Changing side chains on a minibinder for a bacterial nucleotidyltransferase domain protein

The target is a bacterial nucleotidyltransferase domain-containing protein with this sequence: MAADLKTISETIKNYANDVRHVMPVDKVILFGSYAKGTATEQSDIDICFFLQSFLGKRRVDILYELLELTHKYKGVYFEPTVFPTEEIERGNPFVQEILRTGIEL

The starting design is a minibinder of 79 residues: GEKRLSREEAIELFREIVSKYKKYIKYAKSPEELEELIEDLVDYVYEFLDDYHNPEVHEKMLKELKEVVKEFKRIYREQ

The site includes a target helix bearing Arg59, Val60, Leu63 and Tyr64, strands bearing the acidic Asp46 and Glu79, and a patch around Pro93 and Phe94. The binder meets it with two helices and nearby loops. All structures and binding effects described here come from computation, and none has been measured. Every change is made in the binder, and each variant is compared with the parent, the best design up to that point.

The first variant combines aspartate 43 to glutamine with tyrosine 44 to phenylalanine, and is predicted to lose heavily on affinity against the parent. On the second helix, Asp43 only grazes target Arg59, while Tyr44 rests against target Arg59 and Val60 and hydrogen bonds to the Arg59 backbone. The variant has no reliable pose. Losing the hydroxyl, the negative charge or both could be responsible.

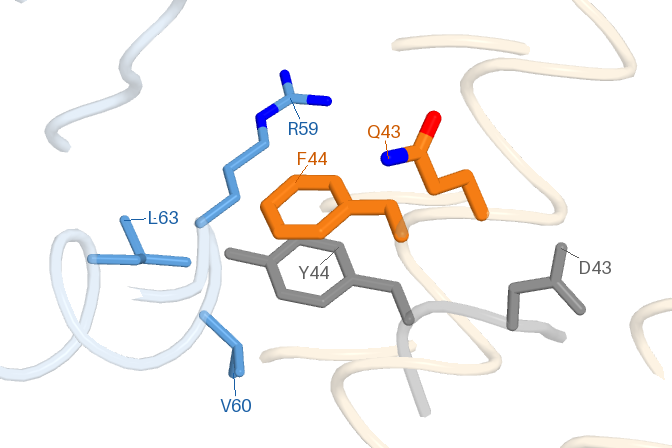
Tyrosine 44 to phenylalanine and aspartate 43 to glutamine near target Arg59, Val60 and Leu63, with old side chains gray, new ones orange and target residues blue. Only one of the repeated predictions is pictured each time, with dashes for its possible hydrogen bonds; only those that persist from model to model count as bonds in the text.

Introduce tyrosine 44 to isoleucine with tyrosine 52 to methionine, and what you get is a steep decline in predicted binding. Both tyrosines lean on target Val60, and Tyr52, in a loop, also hydrogen bonds to target Asp61. Neither replacement offers a ring or a hydroxyl, which may be why no convincing complex emerges.

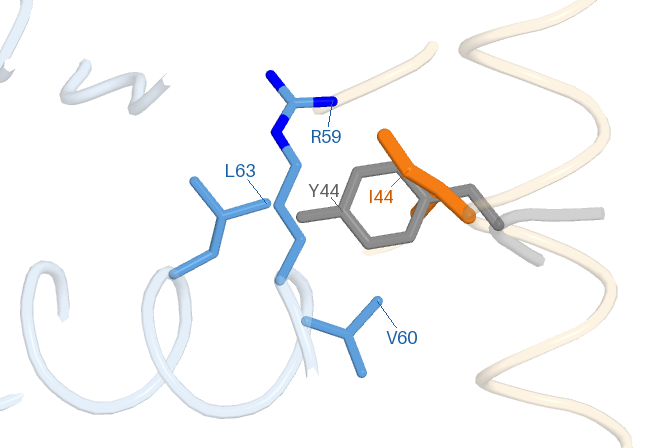
Tyrosine 44 to isoleucine, with target Arg59, Val60 and Leu63.

After glutamate 12 to aspartate and tyrosine 27 to aspartate, both on the first helix, computed affinity is sharply reduced. In the parent, Glu12 hydrogen bonds to target His71, and Tyr27 covers target Pro93, Phe94 and Glu97. The new pose is uncertain, but a shorter reach at 12 and an acid facing target Glu97 are both plausible costs.

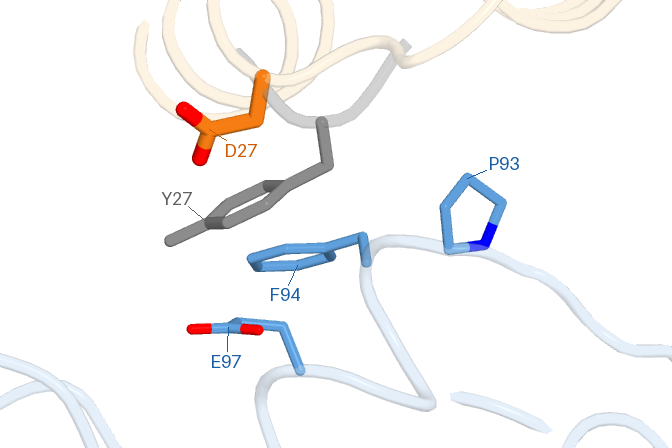
Tyrosine 27 to aspartate, laid onto the parent's pose, with target Pro93, Phe94 and Glu97.

The aspartate 43 to glutamate variant is expected to be a weaker binder than the parent. It keeps the charge and adds only a methylene, yet cannot be docked with confidence. The original's faint contact with target Arg59 does not explain this.

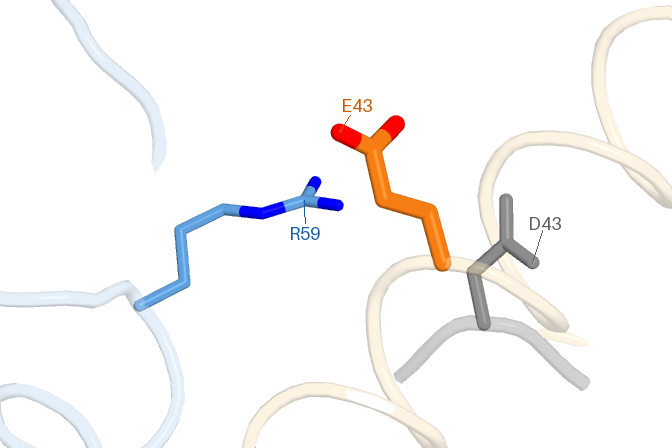
Aspartate 43 to glutamate, with target Arg59.

Pairing glutamate 12 to leucine with lysine 20 to tyrosine gives a variant predicted to lose badly to the parent. Lys20, on the first helix, lies against target Leu63 and Thr81 and hydrogen bonds to the backbone of target Pro80. No dependable pose remains. A bulky neutral ring may fit poorly there, though leucine also forfeits the bond to target His71.

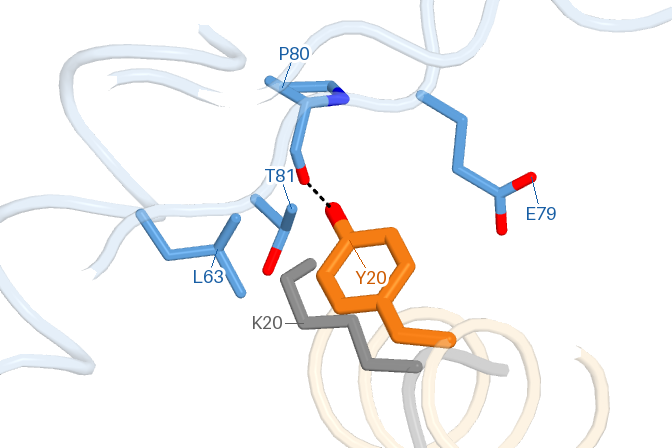
Lysine 20 to tyrosine, with target Leu63, Glu79, Pro80 and Thr81.

Make glutamate 36 to isoleucine and glutamate 47 to glutamine, and the modelled binding improves. On the second helix, Glu36 has no lasting contact, whereas Ile36 settles against the target loop at Gly91 and Asn92. Glu47 only skims the target, whereas Gln47 hydrogen bonds to the backbone of target Arg59. An amide can donate a hydrogen bond that a carboxylate cannot, so either change could help. The pose also shifts: binder Glu39 gains a salt bridge to target Arg90, and binder Lys23 loses one to target Asp46. Both changes pass into the new parent.

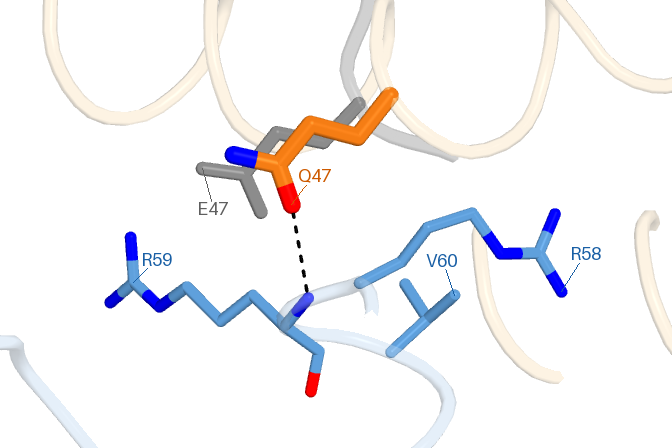
Glutamate 47 to glutamine, with the old binder laid onto the new pose beside target Arg58, Arg59 and Val60.

Predicted affinity after glutamate 16 to lysine is greatly improved. Glu16, on the first helix, has no steady partner in the parent, and Lys16 only brushes target Glu79. Nearby, however, binder Lys20 gives up its backbone hydrogen bond, gains a salt bridge to target Asp46 and packs against target Phe94. A positive charge probably suits the approach to these acidic strands better than a negative one. Lys16 is carried forward.

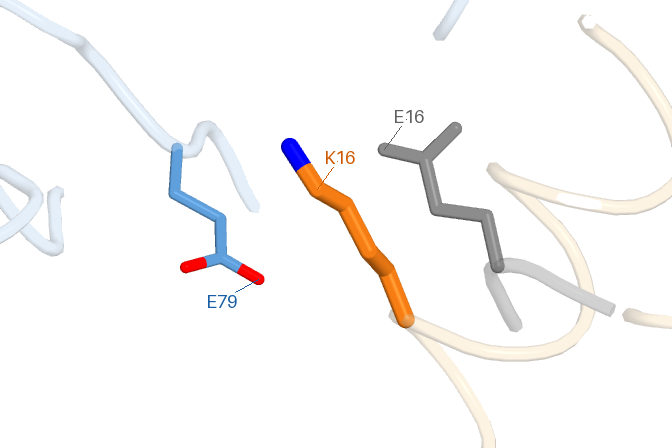
Glutamate 16 to lysine, with target Glu79.

The tyrosine 44 to aspartate variant is modelled as a far weaker binder than the parent. Tyr44 now lies against target Arg59 and Leu63, and without it no trustworthy pose is found. An acid might seem a natural partner for arginine, but this position appears to need a broad side chain against the target helix.

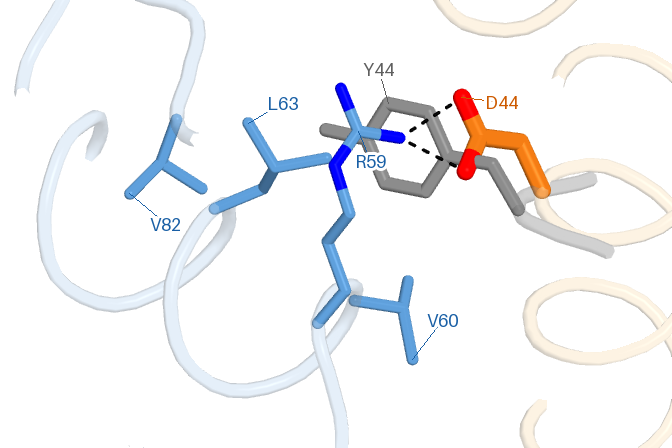
Tyrosine 44 to aspartate, with target Arg59, Val60, Leu63 and Val82.

With tyrosine 27 to tryptophan and tyrosine 44 to phenylalanine, the variant loses by a wide margin on computed affinity. Trp27 still meets target Glu97, and Phe44 keeps target Arg59 and Leu63 while adding Val60. These contacts do not account for the loss, and either change may be responsible.

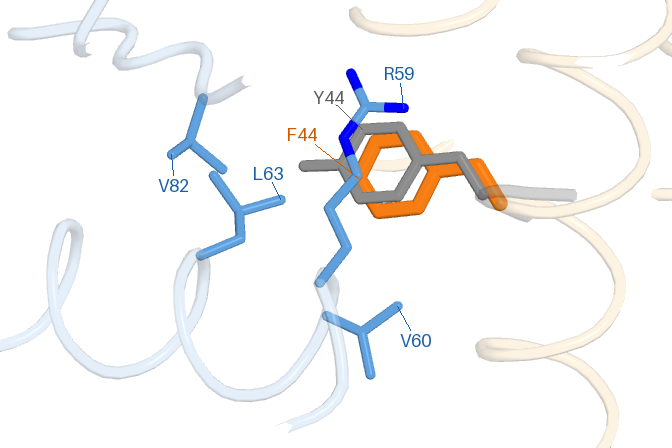
Tyrosine 44 to phenylalanine, with target Arg59, Val60, Leu63 and Val82.

Introduce isoleucine 17 to serine, and predicted binding falls a long way. Ile17, on the first helix, has only a glancing contact with target Leu63, and Ser17 one with target Glu79. Binder Lys16 gains a salt bridge to target Asp44, but binder Phe48 leaves target Tyr64. The isoleucine may support the packing of the binder's own helices, which a small polar residue would do poorly.

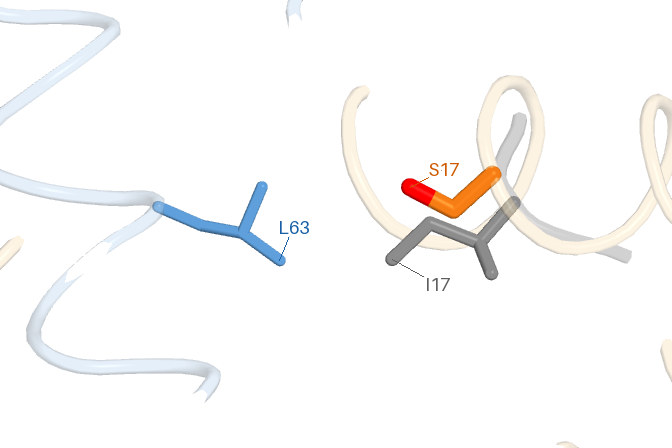
Isoleucine 17 to serine, with target Leu63.

Following glutamate 33 to alanine and tyrosine 44 to glutamate, expected affinity is much reduced. In the parent, Glu33 on the second helix touches target Pro93, and Tyr44 covers target Arg59 and Leu63. The variant finds no secure pose. This fits the earlier result with an acid at 44, although the alanine may contribute.

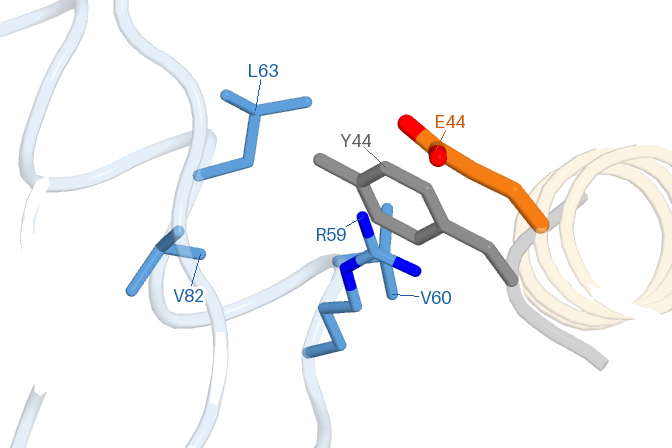
Tyrosine 44 to glutamate, with target Arg59, Val60, Leu63 and Val82.

The variant with glutamate 33 to serine and leucine 37 to phenylalanine is predicted to bind more strongly than the parent. Ser33 keeps the contact with target Pro93. One helical turn along, Leu37 reaches only that proline, while Phe37 also reaches target Phe94. Binder Tyr24 gains target Phe31, and binder Tyr44 loses target Leu63. An aromatic ring plausibly suits a surface of proline and phenylalanine, but the two changes are not tested apart. Both are kept.

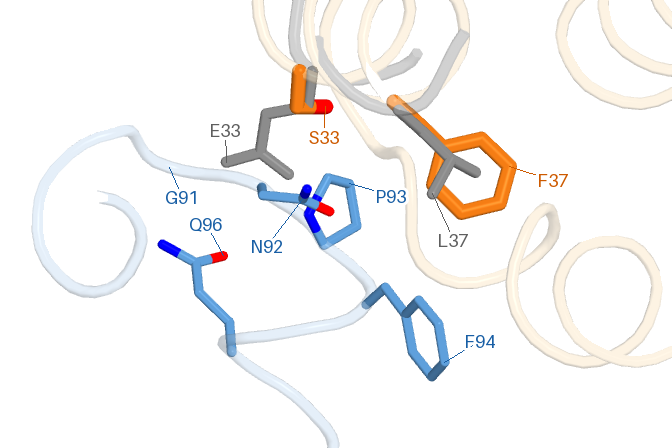
Leucine 37 to phenylalanine and glutamate 33 to serine, with target Gly91, Asn92, Pro93, Phe94 and Gln96.

Against this parent, lysine 3 to serine with phenylalanine 48 to valine roughly ties on predicted affinity. Position 3, in the opening loop, goes from no steady contact to grazing target Tyr64. Phe48, on the second helix, packs against target Val60 and Tyr64, while the smaller valine scarcely reaches Val60. That packing seems dispensable, at least in this pairing. The parent stays.

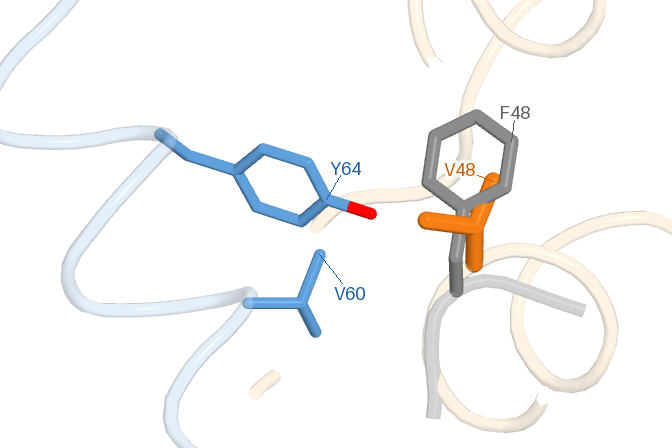
Phenylalanine 48 to valine, with target Val60 and Tyr64.

Change aspartate 40 to tyrosine, and the result is a large decline in modelled binding. Asp40, on the second helix, forms a salt bridge with target Arg59 and a hydrogen bond with target Asn92, despite lying near the like charge of target Glu87. Tyr40 trades these for packing on target Arg59 and Phe83, and binder Tyr21 loses its hydrogen bond to Arg59. New salt bridges from binder Glu39 and Asp43 do not compensate, which suggests that a compact acid is valuable at this particular spot.

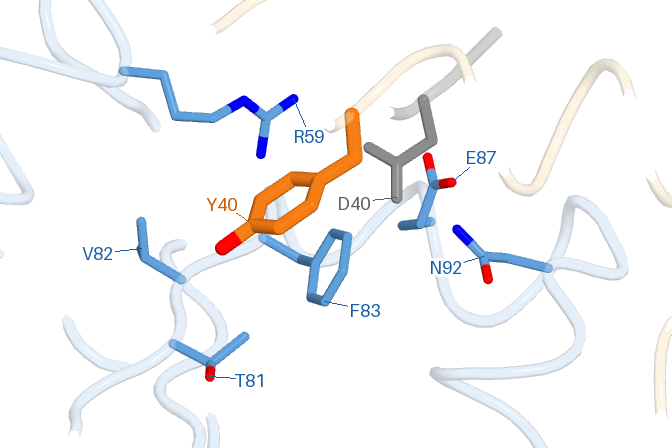
Aspartate 40 to tyrosine, with target Arg59, Thr81, Val82, Phe83, Glu87 and Asn92.

Computed affinity after lysine 3 to serine alone is essentially unchanged. Neither residue holds on to the target, so the earlier tie probably does not conceal a large gain from serine offsetting a loss at 48. The change is not kept.

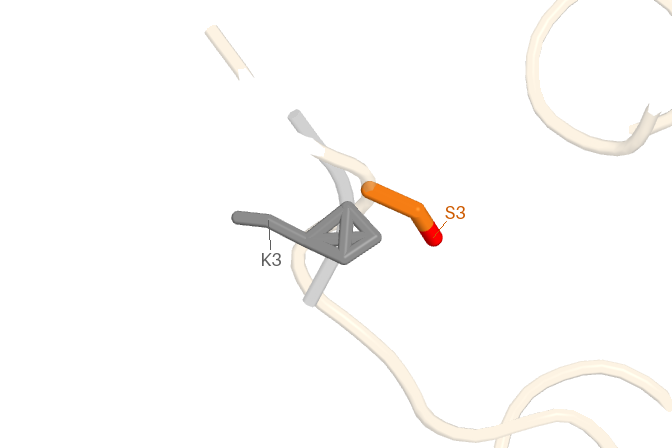
Lysine 3 to serine, with no target residue close enough to draw.

The leucine 5 to histidine and tyrosine 24 to aspartate variant is expected to be a much weaker binder than the parent. Leu5, in the opening loop, rests on target Tyr64, and Tyr24, on the first helix, lies against target Phe31, Phe94 and Glu97. No credible pose survives. Aspartate would put a charge between aromatic rings and near another acid, though the more polar histidine may also cost something.

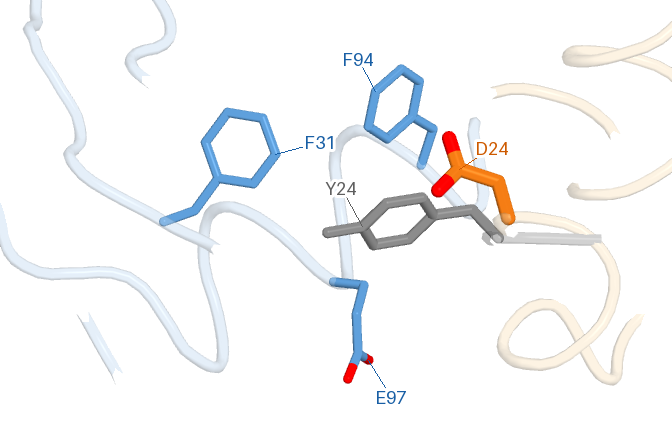
Tyrosine 24 to aspartate, laid onto the parent's pose, with target Phe31, Phe94 and Glu97.

The tyrosine 27 to isoleucine variant falls far behind the parent in predicted affinity. Isoleucine retains the contact with target Glu97 and adds target Pro93, so the contacts offer little explanation. Since aspartate and tryptophan also appear in losing variants, the site may prefer tyrosine's particular shape and polar tip.

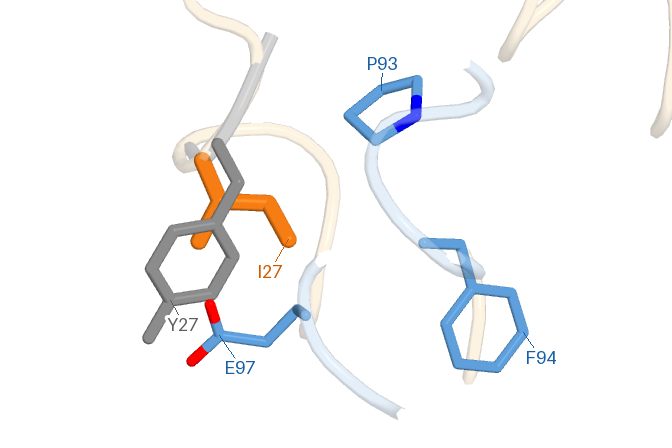
Tyrosine 27 to isoleucine, with target Pro93, Phe94 and Glu97.

Introduce glycine 1 to proline, and there is no real shift in predicted binding. Neither residue engages the target, so stiffening the chain's tip presumably matters little. The parent is retained.

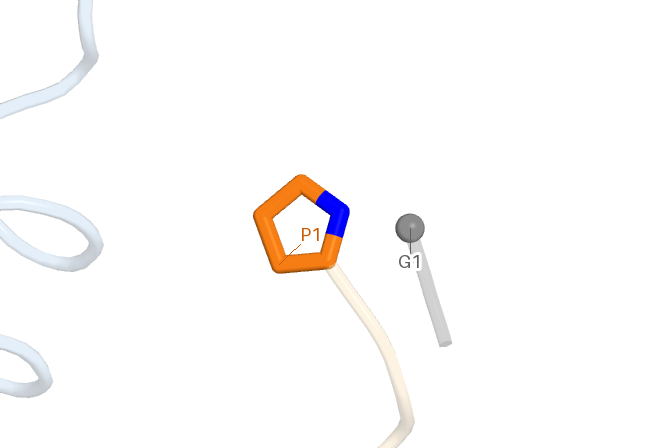
Glycine 1 to proline, with the old binder laid onto the new pose and no target residue close enough to draw.

After serine 33 to tryptophan and aspartate 51 to tryptophan, modelled affinity is severely reduced. Trp33 spreads beyond target Pro93 across Arg90, Gly91 and Asn92. Asp51, on the second helix, has a salt bridge to target Arg58 and a hydrogen bond to target Tyr64, which Trp51 exchanges for packing on target Val60 and Tyr64. The pose shifts, and binder Lys20 loses target Asp46 and Phe94. The large rings may displace the binder at the expense of its charge pairs.

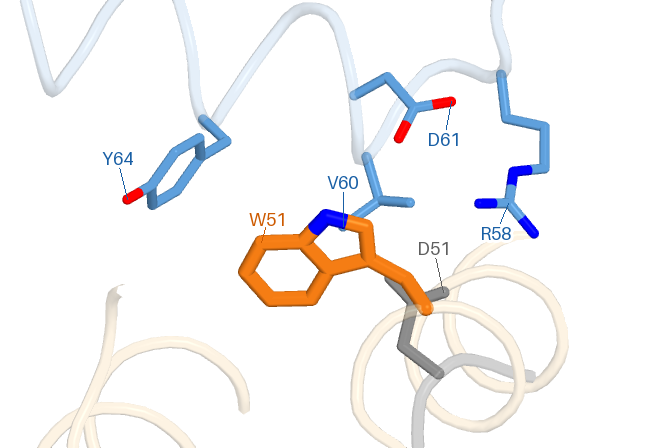
Aspartate 51 to tryptophan, with target Arg58, Val60, Asp61 and Tyr64.

The best design overall carries Lys16, Ser33, Ile36, Phe37 and Gln47. It has a confidently modelled interface and is predicted to bind far better than the start: GEKRLSREEAIELFRKIVSKYKKYIKYAKSPESLEIFIEDLVDYVYQFLDDYHNPEVHEKMLKELKEVVKEFKRIYREQ

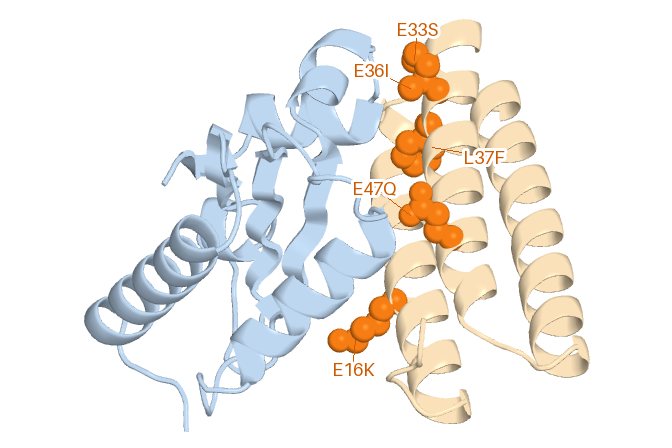
The final complex, with the target pale blue, the binder pale orange and side chains that differ from the start as orange spheres.

Against the target's acidic strands, the predictions favor positive charge: lysine at binder position 16, with Lys20 bridging to target Asp46 and Glu79. Around target Arg58 and Arg59, they favor keeping Asp40, Asp51 and Tyr44, with Tyr21 and Gln47 supplying hydrogen bonds. Over the target's Gly91 to Glu97 patch, they favor Tyr24, Tyr27, Ile36 and Phe37 beside a small Ser33. The support for individual residues is firmest at 16, 17, 27, 40, 43 and 44, where single changes shift the outcome.

The predictions argue against acids in place of interface tyrosines, bulky rings in place of salt-bridging residues, a small polar residue at 17 and a longer acid at 43. Positions 1, 3 and probably 48 tolerate the changes tried. Extra packing alone is a poor guide here, since several variants touch more of the target and are still predicted to bind less well.